# Mutating a minibinder against bacterial enoyl-CoA hydratase 1

Target, bacterial enoyl-CoA hydratase 1: MITLSGIDDIKARVGQELGVSDWVEVTQDDIDKFADATGDHQWIHVDVERAKDTPFGGTIAHGFYTLSLVPRLSYELYTIENVAFALNYGANRVRFPSPLKVGSKVRMRCTVANVEDVPGGIQLTTTCTFETEGGDKPVCVAETLTRVFSG

Starting binder: MKKLIKLIKKLIRKFAEKNNLDTKAIKVILQKSKGKYYLVFFVKFEDEEGDDVYLILEVEISEEVIQ

This is the structural model for those sequences.
Amino acid sequence: MITLSGIDDIKARVGQELGVSDWVEVTQDDIDKFADATGDHQWIHVDVERAKDTPFGGTIAHGFYTLSLVPRLSYELYTIENVAFALNYGANRVRFPSPLKVGSKVRMRCTVANVEDVPGGIQLTTTCTFETEGGDKPVCVAETLTRVFSG
Amino acid sequence: MKKLIKLIKKLIRKFAEKNNLDTKAIKVILQKSKGKYYLVFFVKFEDEEGDDVYLILEVEISEEVIQ
Repeated sequence: MITLSGIDDIKARVGQELGVSDWVEVTQDDIDKFADATGDHQWIHVDVERAKDTPFGGTIAHGFYTLSLVPRLSYELYTIENVAFALNYGANRVRFPSPLKVGSKVRMRCTVANVEDVPGGIQLTTTCTFETEGGDKPVCVAETLTRVFSG
Repeated sequence: MKKLIKLIKKLIRKFAEKNNLDTKAIKVILQKSKGKYYLVFFVKFEDEEGDDVYLILEVEISEEVIQ
């Protein structure tokens, strides 16, 4: 856990790795809930019996499920203090370089990619890379945008 | 069934060449779903970023084709 104390501390961190989260198990129950919430019930995500005999050996997570873990896992890596507030502003490029098999574990690695001035504060760009145990390619790479206002 | 598989593989490779995708693997399985039979093609391409791109193509077939 890193404490980012004010805008100047954040600016000093460009190029720095903020940390790596703990492992999260990808469960079928969570993928089914995500499918229900979003309406994406494509069989490769939710049909365990059909997916079992595929080259994946089982169901795979939606790419957007993995991206949706960013806020949760960011709380493990850093907090922002001595600011008025921070906003989950958006994302730039998001890619899904390899599939995430249900039943595997995933963790998130974050690096401060850039900090820009905006009216009243800054925009923090973080590169979030999602890794699996023993995997060669990440399952998601996302540039996320946080706006931080000093007050 | 073998002739159909070969034809579809040719079409997949032609698509890949046209779109600058590097074909890494084509796997085919036979599945039964909701009373119907399918040849399911799992195609792994690699794009210019080195990312895996998957195409899952389902072709419904009759029981007579299976024999």

All structures and outcomes below were computed with a structural model, and none has been checked by experiment.

## 1. I29->L/Y38->W

Predicted binding was essentially unchanged, so the starting binder remained the template, the best design so far. In the binder's first strand, L29 rested against target T54 as the similarly hydrophobic isoleucine had. In the second strand, Y38 had only grazed target R50, and the larger tryptophan found no lasting contact.

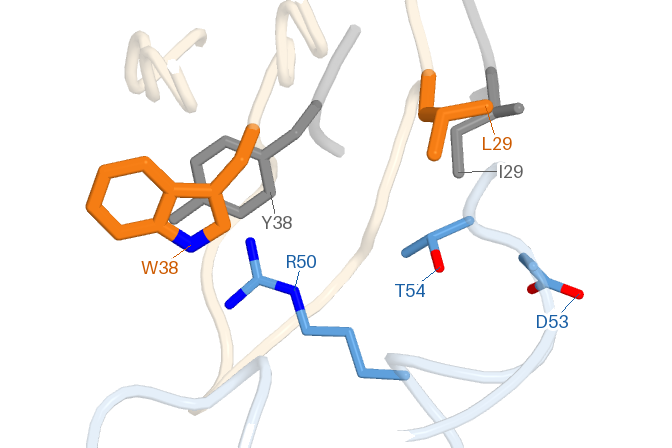
Binder I29->L/Y38->W near target R50, D53 and T54, with old side chains in gray, new ones in orange and target residues in blue. The close-ups each come from a single predicted structure, whose polar contacts are dashed; the text follows the consensus of the predictions, so the two can differ.

## 2. F42->E

This mutant came out far behind in the prediction and was dropped. From the binder's second strand, F42 had nestled against target W43, T54, P55 and F56. With glutamate, the model could not place the binder reliably, probably because a charged group is costly to bury against such a nonpolar surface.

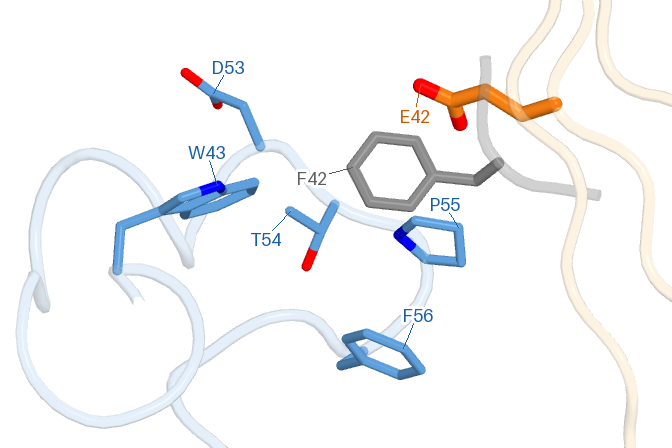
Binder F42->E with target W43, T54, P55 and F56.

## 3. S33->G/F42->N

Predicted affinity fell steeply, and the template stayed. The binding position was again uncertain. Binder S33, in the first strand, had only brushed target R50, whereas F42 had covered a hydrophobic patch poorly suited to a small polar amide. Asparagine was the likelier cause, although glycine might also have loosened the strand.

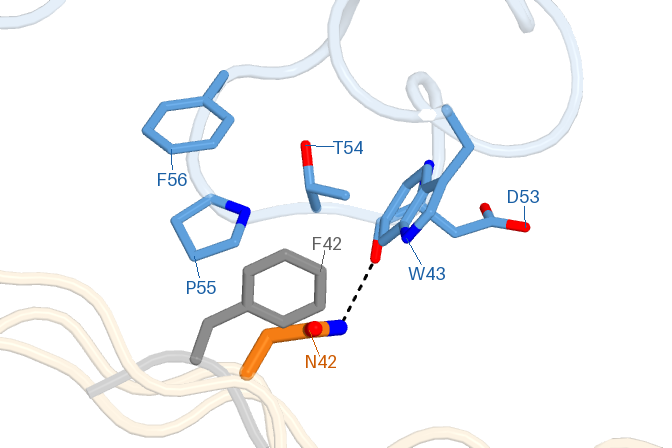
Binder F42->N with target W43, T54, P55 and F56.

## 4. Y38->L

Predicted binding was stronger, and this mutant became the template. Like tyrosine, leucine made only glancing contact with target R50, but nearby binder V40 now leaned against target W43. The smaller side chain may have let the sheet settle closer, which would fit the lack of gain in the mutant carrying bulky W38.

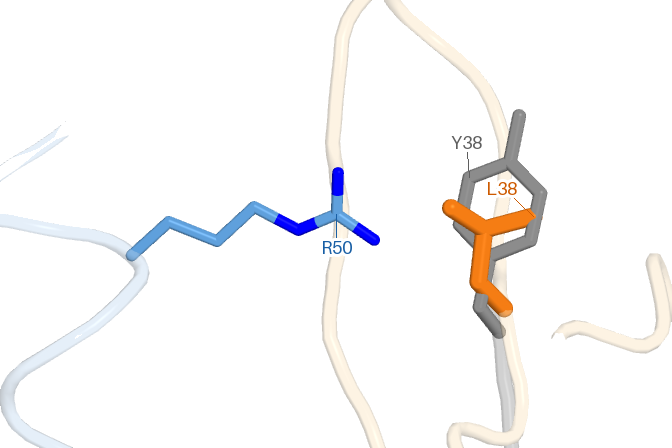
Binder Y38->L beside target R50.

## 5. D52->W/E58->N

The pair was predicted to bind much more weakly and was discarded. Both positions lay in the binder's third strand. W52 kept the backbone hydrogen bond to target P97 and lay against S98 and K137, but lost aspartate's salt bridge to K137. N58 hydrogen-bonded to target R50, replacing glutamate's salt bridge there and losing its hydrogen bond to W43. New packing by binder D51 and I56 evidently did not compensate, and either mutation could have caused the drop.

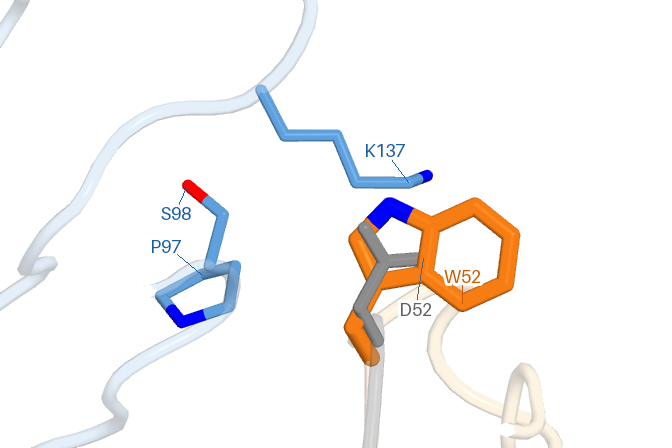
Binder D52->W with target P97, S98 and K137.

## 6. Y54->W

Predicted affinity rose, and W54 was carried forward. This third-strand residue sat against target F56 and P99 before and after the mutation. The broader indole ring probably covered those nonpolar rings more fully. Binder D52 stopped packing against target K137 but kept its salt bridge.

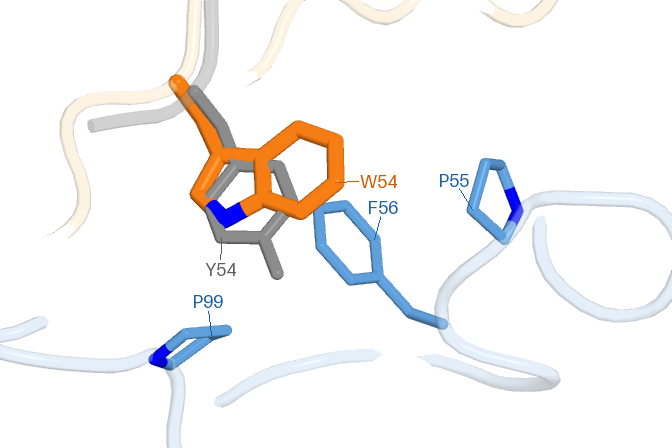
Binder Y54->W with target P55, F56 and P99.

## 7. D51->M

The mutant came out behind in the prediction and was not kept. In the third strand, binder D51 had formed a salt bridge with target R95 and touched P97. Methionine lay along R95, F96 and P97 but could not pair with the charge. Elsewhere, binder D52 and W54 gained packing, while K27 lost touch with target P55 and F42 with F56. The added nonpolar contact seemed a poor trade for the salt bridge.

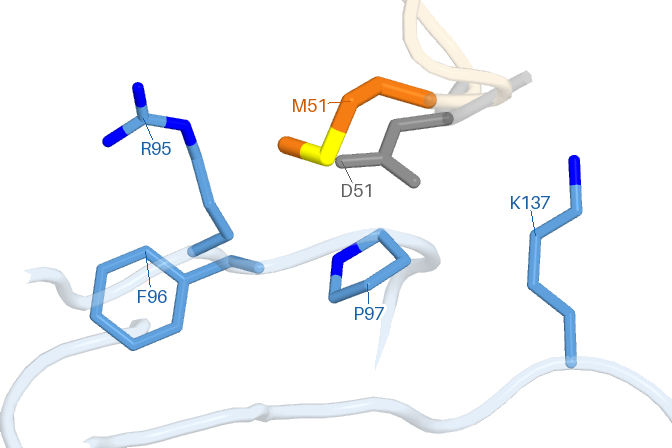
Binder D51->M with target R95, F96 and P97.

## 8. D51->Q

Predicted binding was far weaker, leaving the template unchanged. Glutamine touched target R95 and P97, but its neutral amide formed no salt bridge. Both replacements thus pointed to the value of a negative charge here. Methionine may have softened the loss through its more extensive hydrophobic contact.

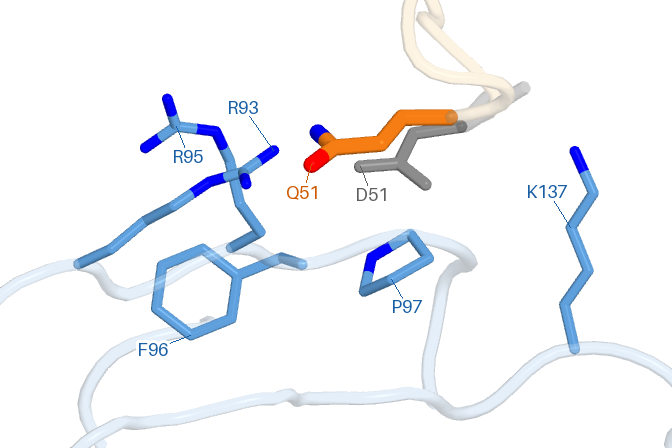
Binder D51->Q with target R93, R95 and P97.

## 9. E58->Y

Predicted affinity held about level, and the template kept E58. Tyrosine preserved the hydrogen bond to target W43 while giving up the salt bridge to R50. That charge pair therefore looked dispensable, at least while the bond to W43 survived.

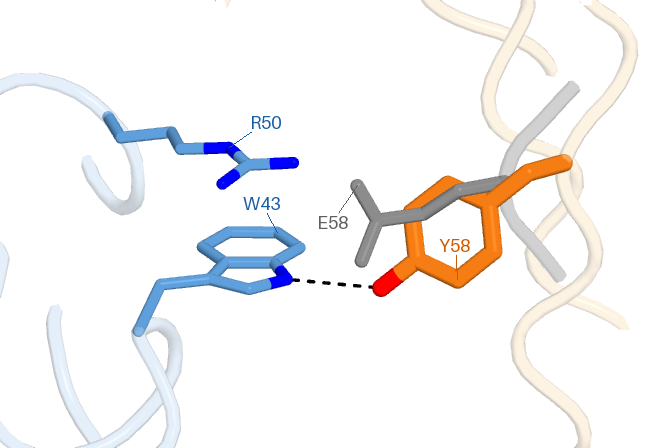
Binder E58->Y with target W43 and R50.

## 10. E49->Y

The prediction hardly moved, so this mutation was also set aside. In the loop before the binder's third strand, E49 had formed a salt bridge with target R93. Tyrosine hydrogen-bonded to the same arginine and lay against it, apparently an even exchange.

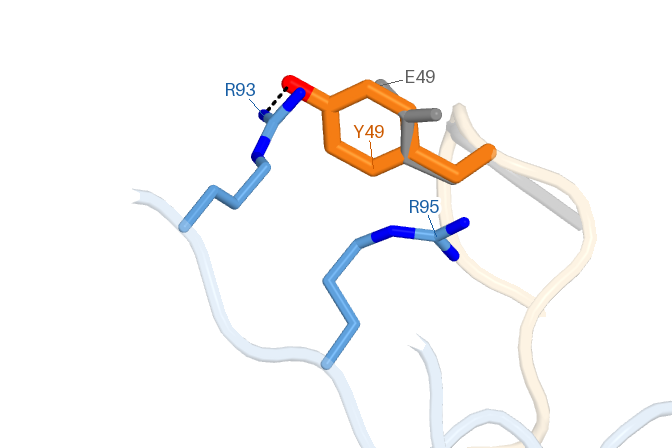
Binder E49->Y with target R93 and R95.

## 11. I29->R/D52->L

This mutant fell far behind the template in the prediction and was dropped. Binder R29 traded isoleucine's packing against target D53 and T54 for a salt bridge to D53. Nearby, binder Q31 stopped packing against R50 and moved its hydrogen bond from the backbone of R50 to that of D53. L52 retained the backbone bond to target P97 and touched P97 and K137, but lost the salt bridge. Both mutants lacking D52 had now fared badly, though neither isolated its role.

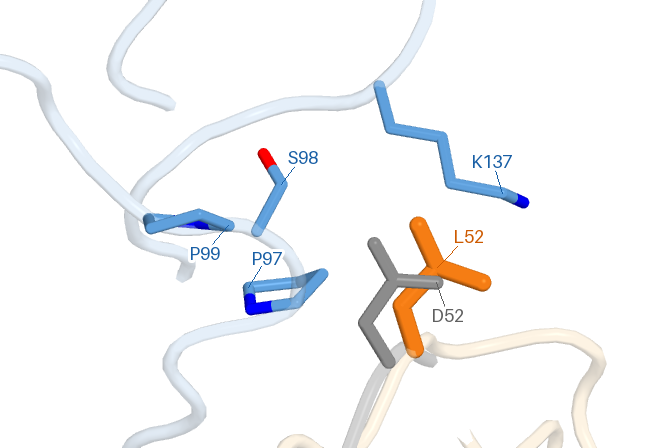
Binder D52->L with target P97, S98, P99 and K137.

## 12. K6->R/F42->M

The mutant was predicted to bind more tightly and became the template. Position 6, in the binder's helix, had no persistent target contact with either residue. M42 kept phenylalanine's contacts with target T54, P55 and F56 but not W43, and binder W54 now reached P55 as well. Unlike glutamate or asparagine, methionine preserved a hydrophobic surface, and its flexibility may have improved the fit. A contribution from R6 could not be excluded.

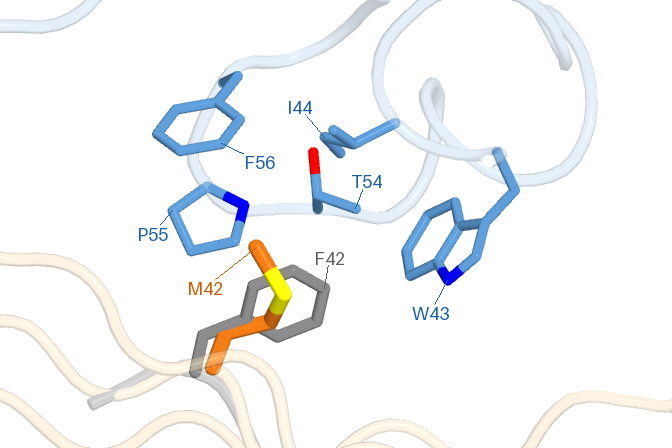
Binder F42->M with target W43, T54, P55 and F56.

## 13. K18->E

Predicted affinity fell, and K18 was retained. Neither residue at this helix position made steady contact with the target. The only contact change, added packing of binder E49 against target R93, did not explain the loss.

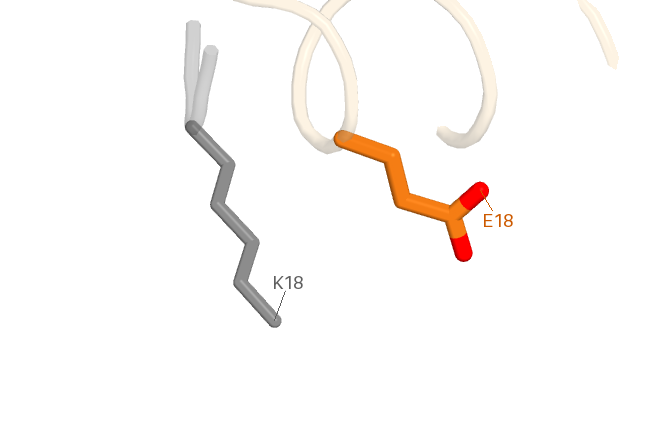
Binder K18->E, with the old binder laid onto the new pose and no target residue close enough to draw.

## 14. E46->D/E58->R

Predicted binding was much weaker, and both mutations were discarded. In the binder's second strand, the shorter D46 still formed a salt bridge with target K137. R58, however, lost glutamate's hydrogen bond and packing with target W43 and put a positive charge beside R50. Binder W54 also lost contact with P99. Since neutral tyrosine had been tolerated at 58, repulsion and the missing bond to W43 were plausible causes, although D46 was not tested alone.

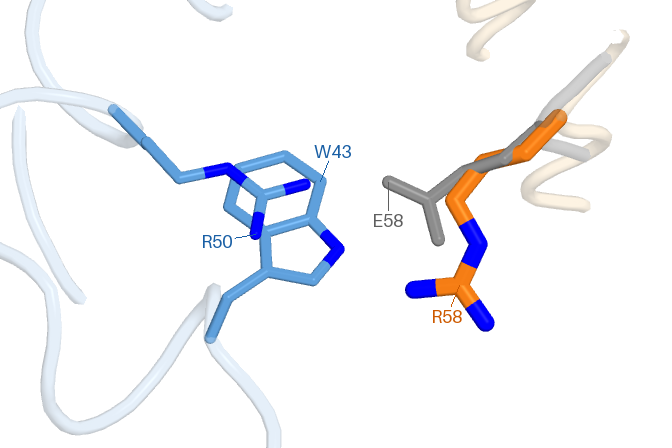
Binder E58->R with target W43 and R50.

## 15. K14->E

This charge reversal was predicted to bind more weakly and was not kept. Position 14 lay in the binder's helix, without lasting target contact before or after. As with K18->E, binder E49 gained packing against target R93, and the contacts left the decline unexplained.

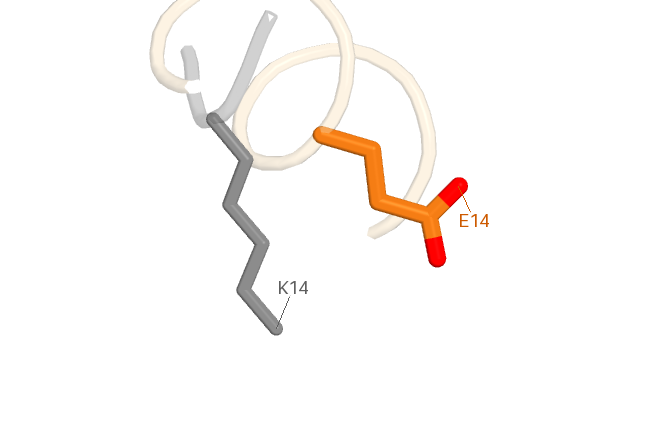
Binder K14->E, with the old binder laid onto the new pose and no target residue close enough to draw.

## 16. K27->T/S33->V

The pair came out ahead in the prediction and became the template. Both first-strand positions kept their target partners, with T27 against P55 and V33 against R50. Threonine and valine branch at the beta carbon and favor strands, so they may have steadied the sheet. Valine also offered more nonpolar surface to the arginine's side chain. The two contributions could not be separated.

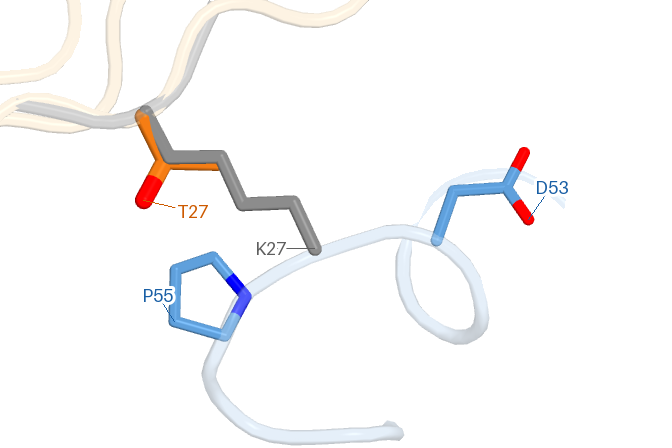
Binder K27->T with target D53 and P55.

## 17. K2->E

Predicted binding stayed about the same, and the template was unchanged. Neither residue engaged the target from this position at the start of the binder's helix. The contrast with positions 14 and 18 suggested that net charge alone had not caused those losses.

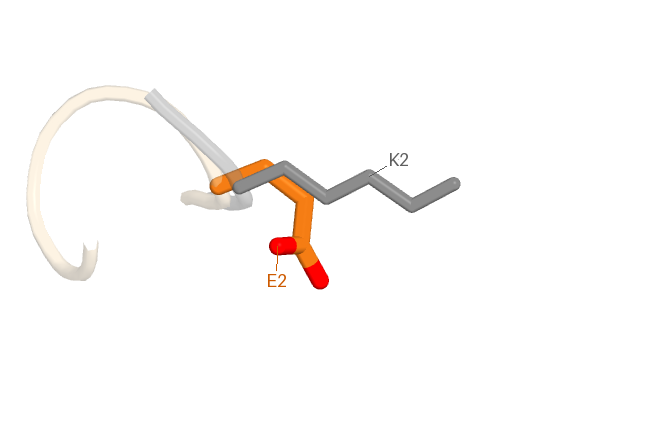
Binder K2->E, with no target residue close enough to draw.

## 18. M42->F/F45->I

Predicted affinity fell, so the template stood. Restoring binder F42 recovered contact with target W43 alongside T54, P55 and F56. Position 45, also in the second strand, had no steady target contact with either residue. Elsewhere, binder E49 gained packing against target R93, and D52 shifted its packing from S98 to K137. The result was consistent with a preference for methionine at 42, but I45 might instead have disturbed the binder's own fold.

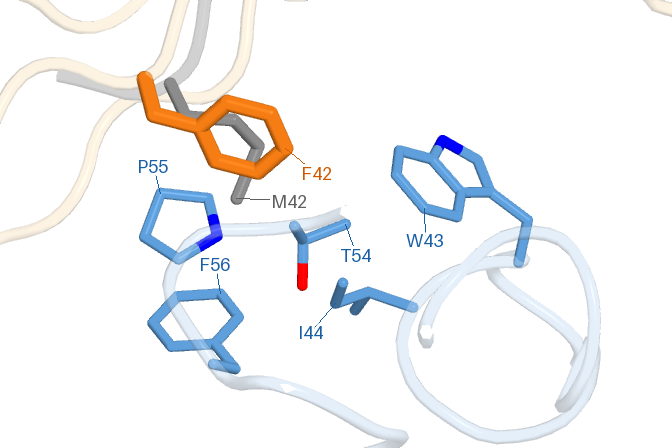
Binder M42->F with target W43, T54, P55 and F56.

## The final design

Mutant 16 was the best overall, carrying K6->R/K27->T/S33->V/Y38->L/F42->M/Y54->W. It was predicted to bind far more tightly than the starting binder, with a confidently modelled interface.

Final binder: MKKLIRLIKKLIRKFAEKNNLDTKAITVILQKVKGKYLLVFMVKFEDEEGDDVWLILEVEISEEVIQ

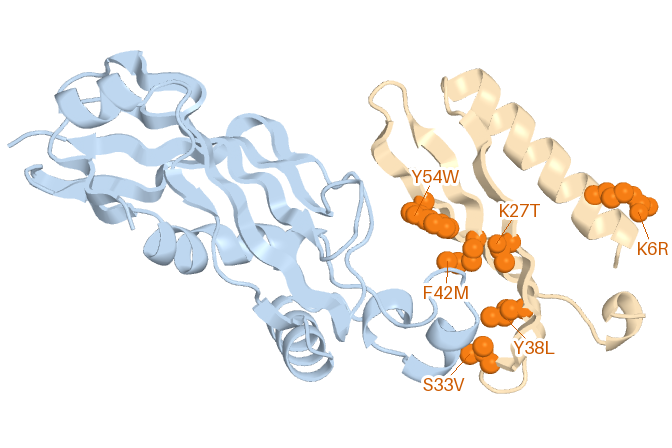
The whole final complex, with the target in pale blue, the binder in pale orange and side chains that differ from the start as orange spheres.

## What the target wants from a binder

The predictions favored a binder sheet with hydrophobic side chains covering target W43, I44, T54, P55, F56 and P99. Methionine or phenylalanine suited binder position 42, with methionine possibly better, and tryptophan improved on tyrosine at 54. I29, V40 and I56 completed this surface. Compact residues were favored around it: leucine at 38, and T27 with V33 as a pair.

The target's basic residues favored acidic partners. The clearest case was binder D51 opposite R95. Binder E46 and D52 paired with K137, while the backbones of G50 and D52 bonded to K137 and P97. Binder Q31 hydrogen-bonded to R50. At 49 and 58, tyrosine matched glutamate while hydrogen-bonding to target R93 and W43, respectively.

The predictions argued against glutamate at 42 and against removing the charge at 51. With less certainty, because the mutations came in pairs, they also disfavored asparagine at 42, hydrophobic replacements for D52, arginine at 29, and asparagine or arginine at 58. Glutamate at 14 or 18 weakened predicted binding too, even though neither position made steady contact with the target.